User: The target is a bacterial Imm33 domain-containing immunity protein: MAKKIFKLSADEIVSFVPGYGGCIASDRITVDGAPVGYMYRDAPFRPEDSGWCFLAGDEDEAYMADETKHEVYDVNTIANYDPDIVPFLDAEEGSHFARDEDGIFQPVEEDDEEEGDD

The starting binder is an antibody Fv: VH: QVQLVQSGAEVRKPGASVTVSCKTSGYGSNKRAIVWVRQAPGQGLEWMGVILPRNSRTYFAQKFKGRVTLTRDTSTSTVFMELSSLRSDDTAIYYCARPDYSLDENGDPEYEVFWGQGTLVTVSS VL: DIVMTQSPLSLPVTPGEAASISCRSSQSHDPRTVKTYPDWYLQKPGQSPQLLIYLASKRATGVPHRFSGSGSGTEFTLKISRVEAEDVGVYYCMQGFAVYTFGQGTKVEIK

The two are predicted to dock like this:
């Protein structure tokens, strides 16, 4: 089975922002080289989990549902791919950010859950 | 007080499907992941899969990919595990669990795992 | 998926005796992904599992100090400094991030 070909090799990842923990990011960023376009922080699943998820923002519903199009990374790895995430890494659980028309990350409101829970 | 209450025991024939429910109550019921673990009679624990909060993303151990479906109904705070194409070696007690990681007021980590009571699924001809 | 290998699989002990259980992880270091550490669980007869140790060495809330975890790299150990009758059951290590694996279990019983 062919493995993914990442835009940055392991040797190209430098220790930039260590210690935030693990995250999930789409292949659009690490394989296709798109900048991060949407990011959000959920409750950590485990102590090693930062709660962060990073997306290019152009993933359709089928892409989002395909588990093979996403991987677990150290947050530091995604910061090597797109340093623009770094100022936001201490944001509270529940934070969402998307780039505006000038390409600058802005806080965005989370859509309400369809069933109105907590 | 967080509680996980599972549906009752099930009996099925090979080739059928079964669904086990896991109703959660207490603080944060729809805001946490739900893990599924099983244990065949006289055997060890076997991690099956997880359904995450928001977006209902799921991850499965390789052994179960293609046969297990996890879904969430937030209106009832209930997660459903469906296992299809049942075989006799799927006879097991199925547990749901909720890992709960947080920081206390001093910034110190707290980690707990809450477990359901288990659901026996028996697959026999 | 990670493979977790426990040793021993059966551990008869005399009350008051120390006990030691090891767990070896197949996880290799990859600087692109997060380094994880195992949990330890106890399943007493007829009960759901309960968390004892997380992050290789941290005791979960309410776990007696006679339980300790240690280890690094791929080798991890759970120790019970003085086994009590209530400590009988099966002990499991578990490791992963999004997808997890239990070890085979170590049955601790009073001889």
């Amino acid at each position: 089975m062919a493995k993914k070909i990442f835009k940055l090799s392991a040797d190209e990842i430098v220790s930039f922002v260590p210690g935030y923990g693990g995250c999930i990011a789409s292949d659009r960023i690490t394989v296709d080289g798109a900048p991060v376009g949407y990011m959000y922080r959920d409750a950590p699943f485990r102590p090693e989990d930062s709660g962060w998820c990073f997306l290019a923002g152009d993933e359709d519903e089928a892409y989002m549902a395909d588990e093979t199009k996403h991987e677990v990374y150290d947050v530091n790895t995604i910061a090597n791919y797109d340093p623009d995430i770094v100022p936001f890494l201490d944001a509270e659980e529940g934070s969402h950010f998307a780039r505006d028309e000038d390409g600058i990350f802005q806080p965005v409101e989370e859509d309400d859950e369809e069933e109105g829970d907590d | 007080q967080v509680q996980l209450v599972q549906s009752g025991a099930e009996v099925r024939k090979p080739g059928a499907s079964v669904t086990v429910s896991c109703k959660t109550s207490g603080y944060g019921s729809n805001k946490r992941a739900i893990v599924w673990v099983r244990q065949a009679p006289g055997q060890g624990l076997e991690w099956m899969g997880v359904i995450l909060p928001r977006n209902s993303r799921t991850y499965f151990a390789q052994k179960f990919k293609g046969r297990v479906t996890l879904t969430r109904d937030t209106s009832t705070s209930t997660v459903f595990m469906e296992l299809s194409s049942l075989r006799s070696d799927d006879t097991a007690i199925y547990y749901c669990a909720r890992p709960d990681y947080s920081l206390d007021e001093n910034g110190d980590p707290e980690y707990e795992v809450f477990w359901g009571q288990g659901t026996l699924v028996t697959v026999s001809s | 998926d990670i493979v977790m290998t426990q040793s021993p699989l059966s551990l008869p002990v005399t009350p008051g005796e120390a006990a030691s259980i090891s767990c070896r992880s197949s996880q290799s270091h990859d600087p692109r992904t997060v380094k994880t550490y195992p949990d330890w669980y106890l399943q007493k007869p007829g009960q759901s599992p309960q968390l004892l140790i997380y992050l290789a060495s941290k005791r979960a809330t309410g776990v007696p100090h006679r339980f300790s975890g240690s280890g690094s790299g791929t080798e991890f150990t759970l120790k019970i400094s003085r086994v009590e009758a209530e400590d009988v059951g099966v002990y499991y290590c578990m490791q992963g991030f999004a997808v997890y694996t239990f070890g085979q279990g170590t049955k601790v019983e009073i001889k």

How does it sit?

Advisor: Every structure and outcome here is computed, and none rests on a binding measurement. Numbering is sequential along each chain, with HC marking the heavy chain and LC the light; unprefixed residues are the target's.

The Fv gathers around the target loop from P44 to D49. HC A33, V35, V50 and P99 surround F45, HC Y101 and Y111 lie against R46 and P47, and LC D39 forms a salt bridge with R46. On one side, CDR-H2 reaches I24, Y40 and D42. On the other, CDR-L1 meets A10, G22 and D74.

User: What does LC V34->P do?

Advisor: It is expected to enhance affinity, and it carries forward. In CDR-L1, valine touches G21 and G22; proline keeps G22 and adds V72, Y73 and D74, although LC T33 loses its hydrogen bond to the V72 backbone. The ring probably fits this strand better and may stiffen the binder's loop.

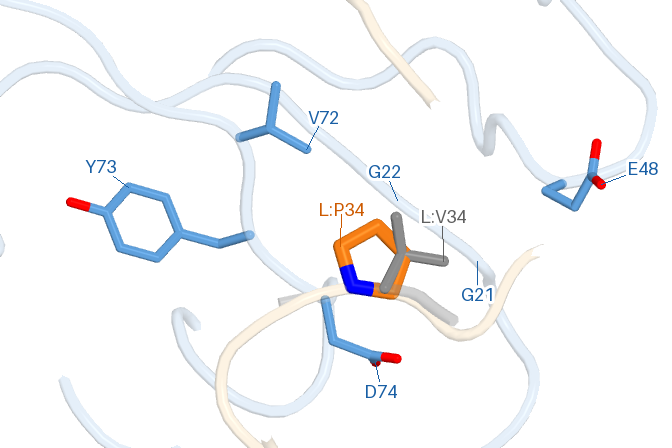
LC V34->P near G22 and V72 to D74, with the old side chain gray, the new one orange and target residues blue. Here and below, any dashes link polar atoms that lie close in one sampled model; the text follows the consensus of the predictions, so the two can differ.

User: And HC S29->T + R57->S?

Advisor: Predicted binding is about the same, so neither is kept. HC S29 in CDR-H1 only grazes D117, while HC R57 in CDR-H2 rests on H70. Neither replacement holds a contact, suggesting that the originals contribute little.

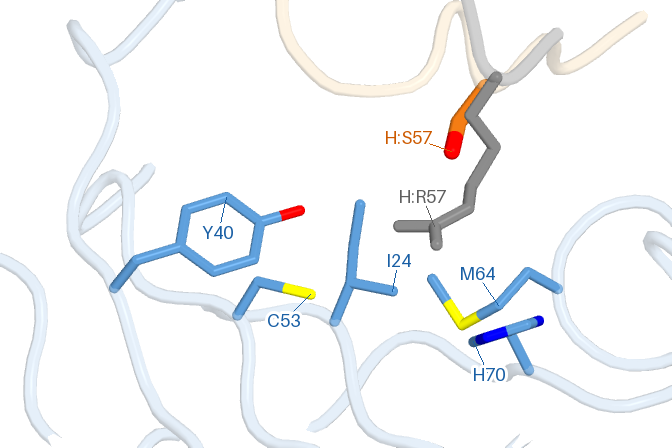
HC R57->S with I24, Y40, C53, M64 and H70.

User: What about HC N30->L + Y111->K?

Advisor: The pair is computed to be unfavorable. HC N30 touches D117, and HC Y111 in CDR-H3 hydrogen-bonds to R46 and lies against R46 and P47. All of this is lost, despite new LC backbone bonds to R46. Trading an aromatic ring for a positive charge near arginine is a plausible cause, but the substitutions are not separated.

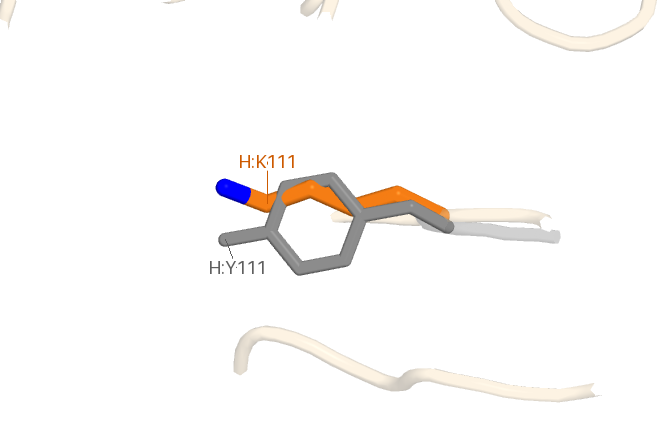
HC Y111->K, with the old binder laid onto the new pose and no target residue close enough to draw.

User: How does LC D30->R + P31->A fare?

Advisor: Predicted binding is weaker. In CDR-L1, arginine loses the aspartate's faint touch on A10, and alanine trades the proline's packing there for marginal contact with D74 and T77. LC R32 also leaves A10. Either substitution could be loosening the loop from this helix.

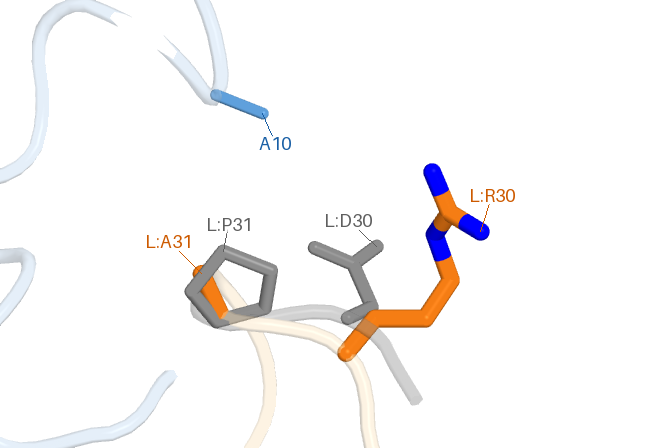
LC D30->R + P31->A beside A10.

User: HC Y101->H?

Advisor: The prediction hardly moves, and tyrosine stays. Histidine still covers R46 and P47 but no longer reaches P44, so a smaller ring appears sufficient.

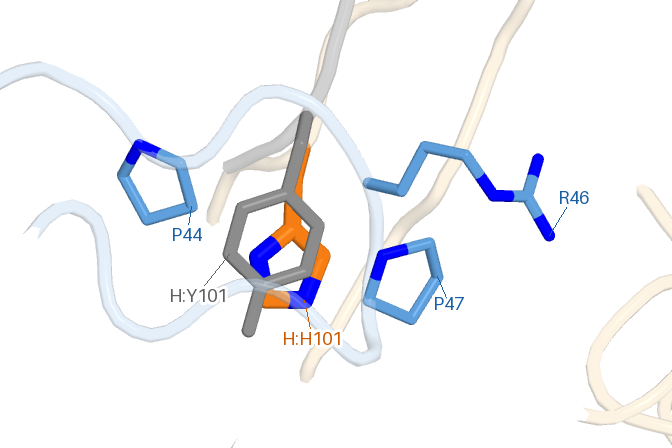
HC Y101->H with P44, R46 and P47.

User: What happens with HC R54->K?

Advisor: Expected affinity is essentially unchanged, and the substitution is left out. Lysine keeps this CDR-H2 position against D42 but drops the salt bridge to E110, which seems dispensable.

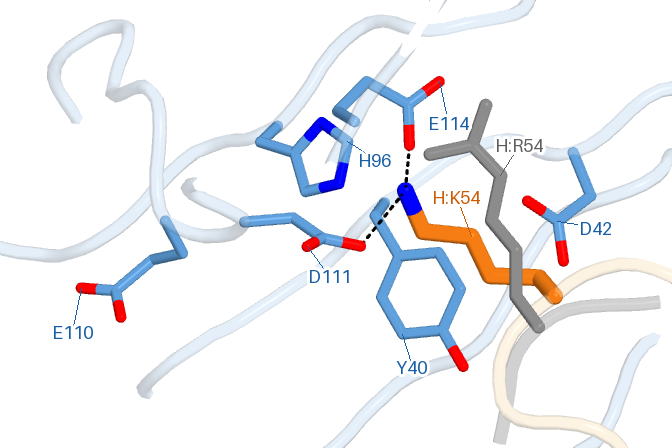
HC R54->K among Y40, D42, H96 and E110.

User: And HC L52->D + LC R32->K?

Advisor: Together they are expected to reduce affinity. Lysine reproduces the arginine's packing on A10 and T77 and its backbone-mediated bonds with D74 and T77. Aspartate loses the leucine's light contact with I24 and F45. Suspicion therefore falls on a charge beside hydrophobic side chains, though neither substitution appears alone.

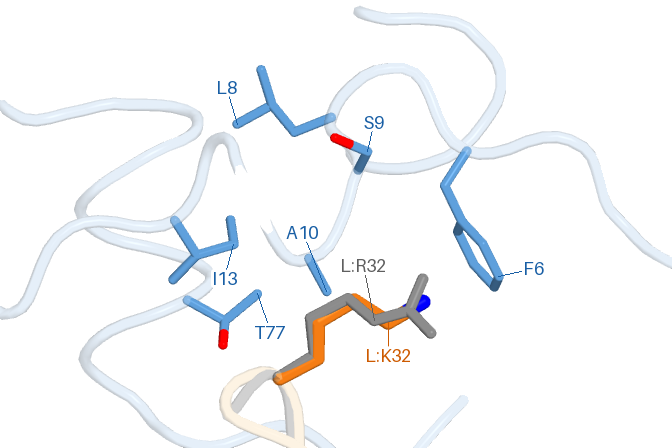
LC R32->K with F6, A10, I13 and T77.

User: What does HC P109->L do?

Advisor: It is computed to be unfavorable. Neither residue holds a contact with the target, so direct interactions do not explain this. HC Y101 slips off R46, hinting that proline helps shape CDR-H3.

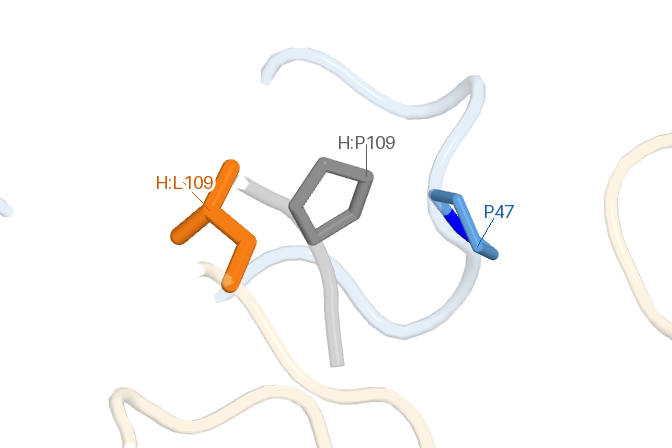
HC P109->L near P47.

User: How about LC P34->T + D39->G?

Advisor: This variant has weaker predicted binding. Threonine gains hydrogen bonds to D74 and the backbones of G21 and G22, but gives up packing on V72 and Y73. Glycine removes the salt bridge to R46, and HC Y111 loses its hydrogen bond there too. Either substitution could be responsible.

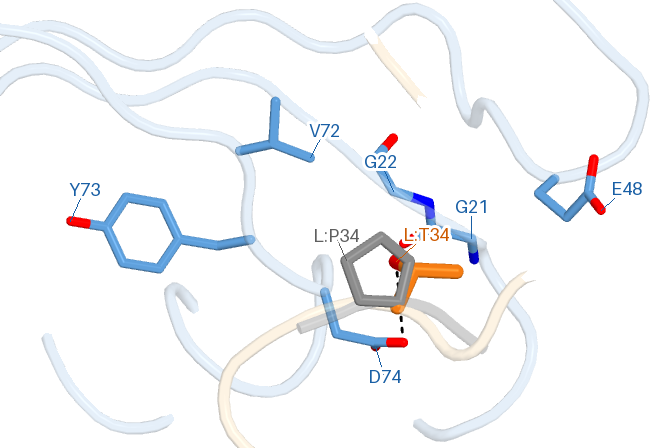
LC P34->T with G21, G22, E48 and V72 to D74.

User: And HC R54->H + R57->F?

Advisor: The pair is computed to be favorable and joins the best design so far. Histidine gives up the E110 salt bridge and lies against Y40 as well as D42. Phenylalanine extends the arginine's contact with H70 to I24, C53 and M64, while HC Y59 gains a hydrogen bond to H70. Covering this largely hydrophobic patch is a likely benefit, though the credit cannot be divided.

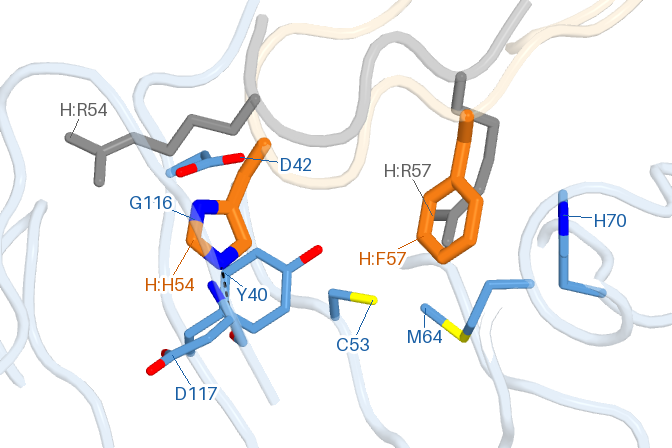
HC R54->H + R57->F with Y40, D42, C53, M64 and H70.

User: What comes of LC T33->H + Y100->Q?

Advisor: Predicted binding is stronger, and both carry forward. Like threonine, histidine only brushes the strand around V72. Glutamine in CDR-L3 gives up the tyrosine's hydrogen bond and most of its packing on R46, and HC Y111 loses its bond there as well. These contacts do not explain the gain. Neighbors may settle better, since LC T36 now meets E48 and LC F97 reaches F45.

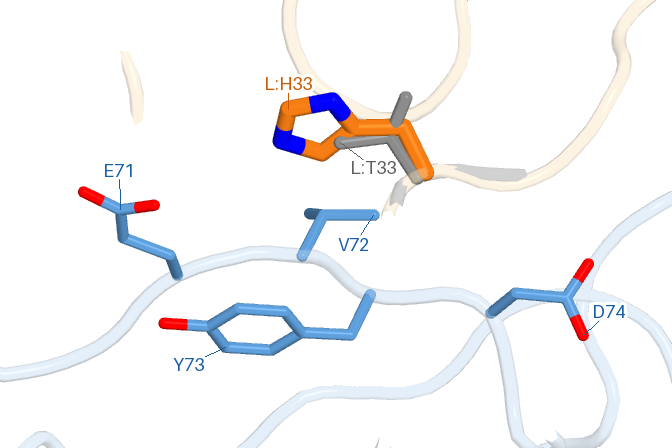
LC T33->H beside E71, V72, Y73 and D74.

User: HC Y59->W + Y101->F?

Advisor: The computed effect is neutral, so neither is adopted. Tryptophan exchanges the hydrogen bond to H70 for wider packing that includes I24 and V72, perhaps an even trade. Phenylalanine keeps P44, R46 and P47, suggesting that the hydroxyl matters little there.

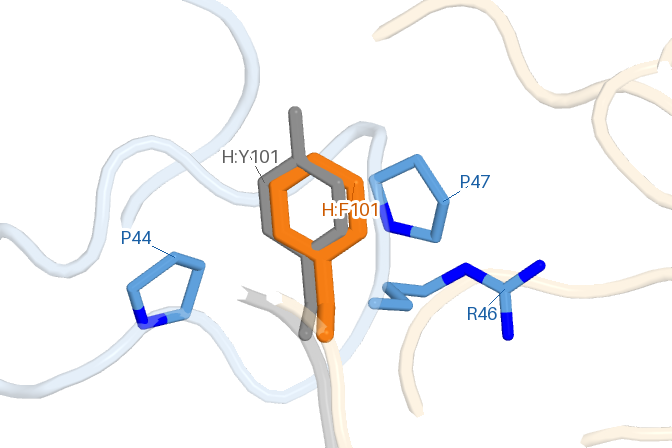
HC Y101->F with P44, R46 and P47.

User: What about LC A98->G?

Advisor: Expected affinity falls. This CDR-L3 alanine lightly touches F45 and V72; glycine grazes only V72, and LC T36 comes away from E48. The methyl group may fill a small gap, or glycine may make the loop too flexible.

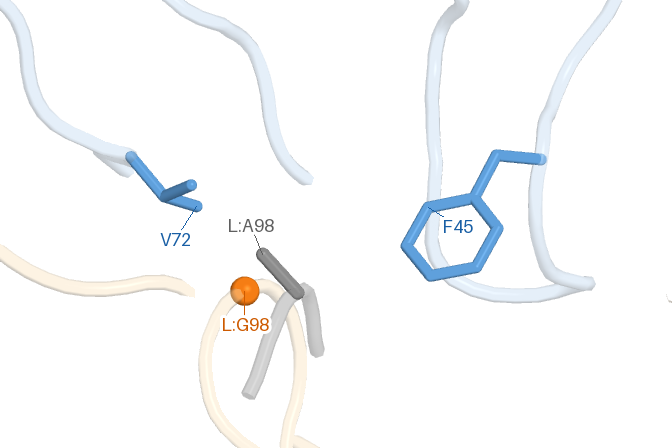
LC A98->G with F45 and V72.

User: And LC T36->N?

Advisor: Predicted binding holds level, and threonine remains. Asparagine replaces this CDR-L1 residue's packing on E48 with a hydrogen bond, which apparently serves about as well.

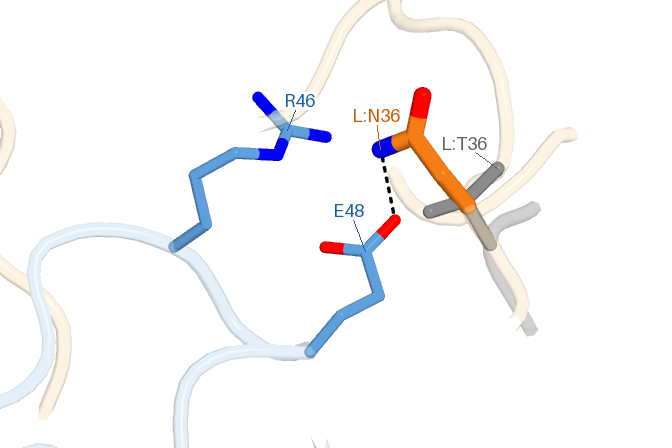
LC T36->N near R46 and E48.

User: How does LC Y37->D fare?

Advisor: No real change in affinity is expected, and tyrosine is retained. Both residues hydrogen-bond to E48 through the backbone, which probably explains why such a different side chain is tolerated.

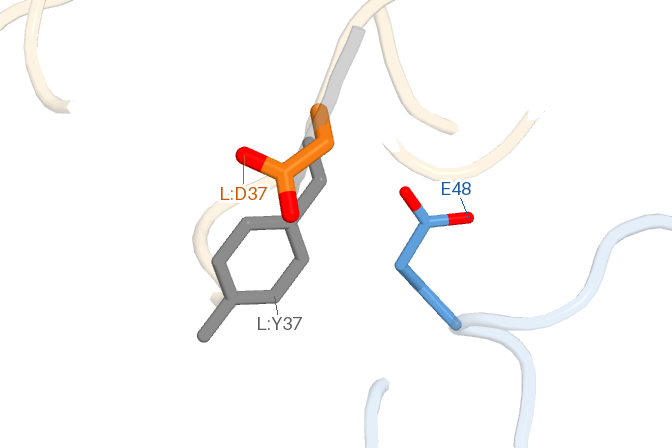
LC Y37->D beside E48.

User: Which design is best overall, and what does this target want?

Advisor: The best carries HC R54->H + R57->F + LC T33->H + V34->P + Y100->Q, with a confidently modelled interface and far stronger predicted binding than the start.

Its sequences are: VH: QVQLVQSGAEVRKPGASVTVSCKTSGYGSNKRAIVWVRQAPGQGLEWMGVILPHNSFTYFAQKFKGRVTLTRDTSTSTVFMELSSLRSDDTAIYYCARPDYSLDENGDPEYEVFWGQGTLVTVSS VL: DIVMTQSPLSLPVTPGEAASISCRSSQSHDPRHPKTYPDWYLQKPGQSPQLLIYLASKRATGVPHRFSGSGSGTEFTLKISRVEAEDVGVYYCMQGFAVQTFGQGTKVEIK

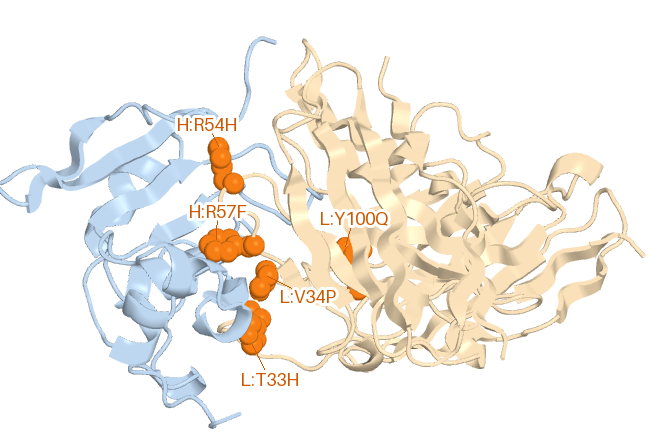
The final complex, with the target pale blue, the binder pale orange and side chains that differ from the start as orange spheres.

The predictions favor enclosing F45 with nonpolar side chains such as HC A33, L52, P99 and LC F97, and covering R46 and P47 with rings at HC 101 and 111, while LC D39 supplies the opposite charge to R46. They favor proline at LC 34 against the V72 strand and, as a pair, histidine at HC 54 beside Y40 and phenylalanine at HC 57 over I24, C53 and M64. LC 36 and 37 tolerate other polar side chains near E48, and the salt bridge to E110 appears optional.

They argue against leucine in place of HC P109 and glycine at LC 98. Less certainly, because the evidence comes from paired substitutions, they discourage charges at HC 52 or 111, disturbing LC D30 and P31 beside A10, and removing LC D39.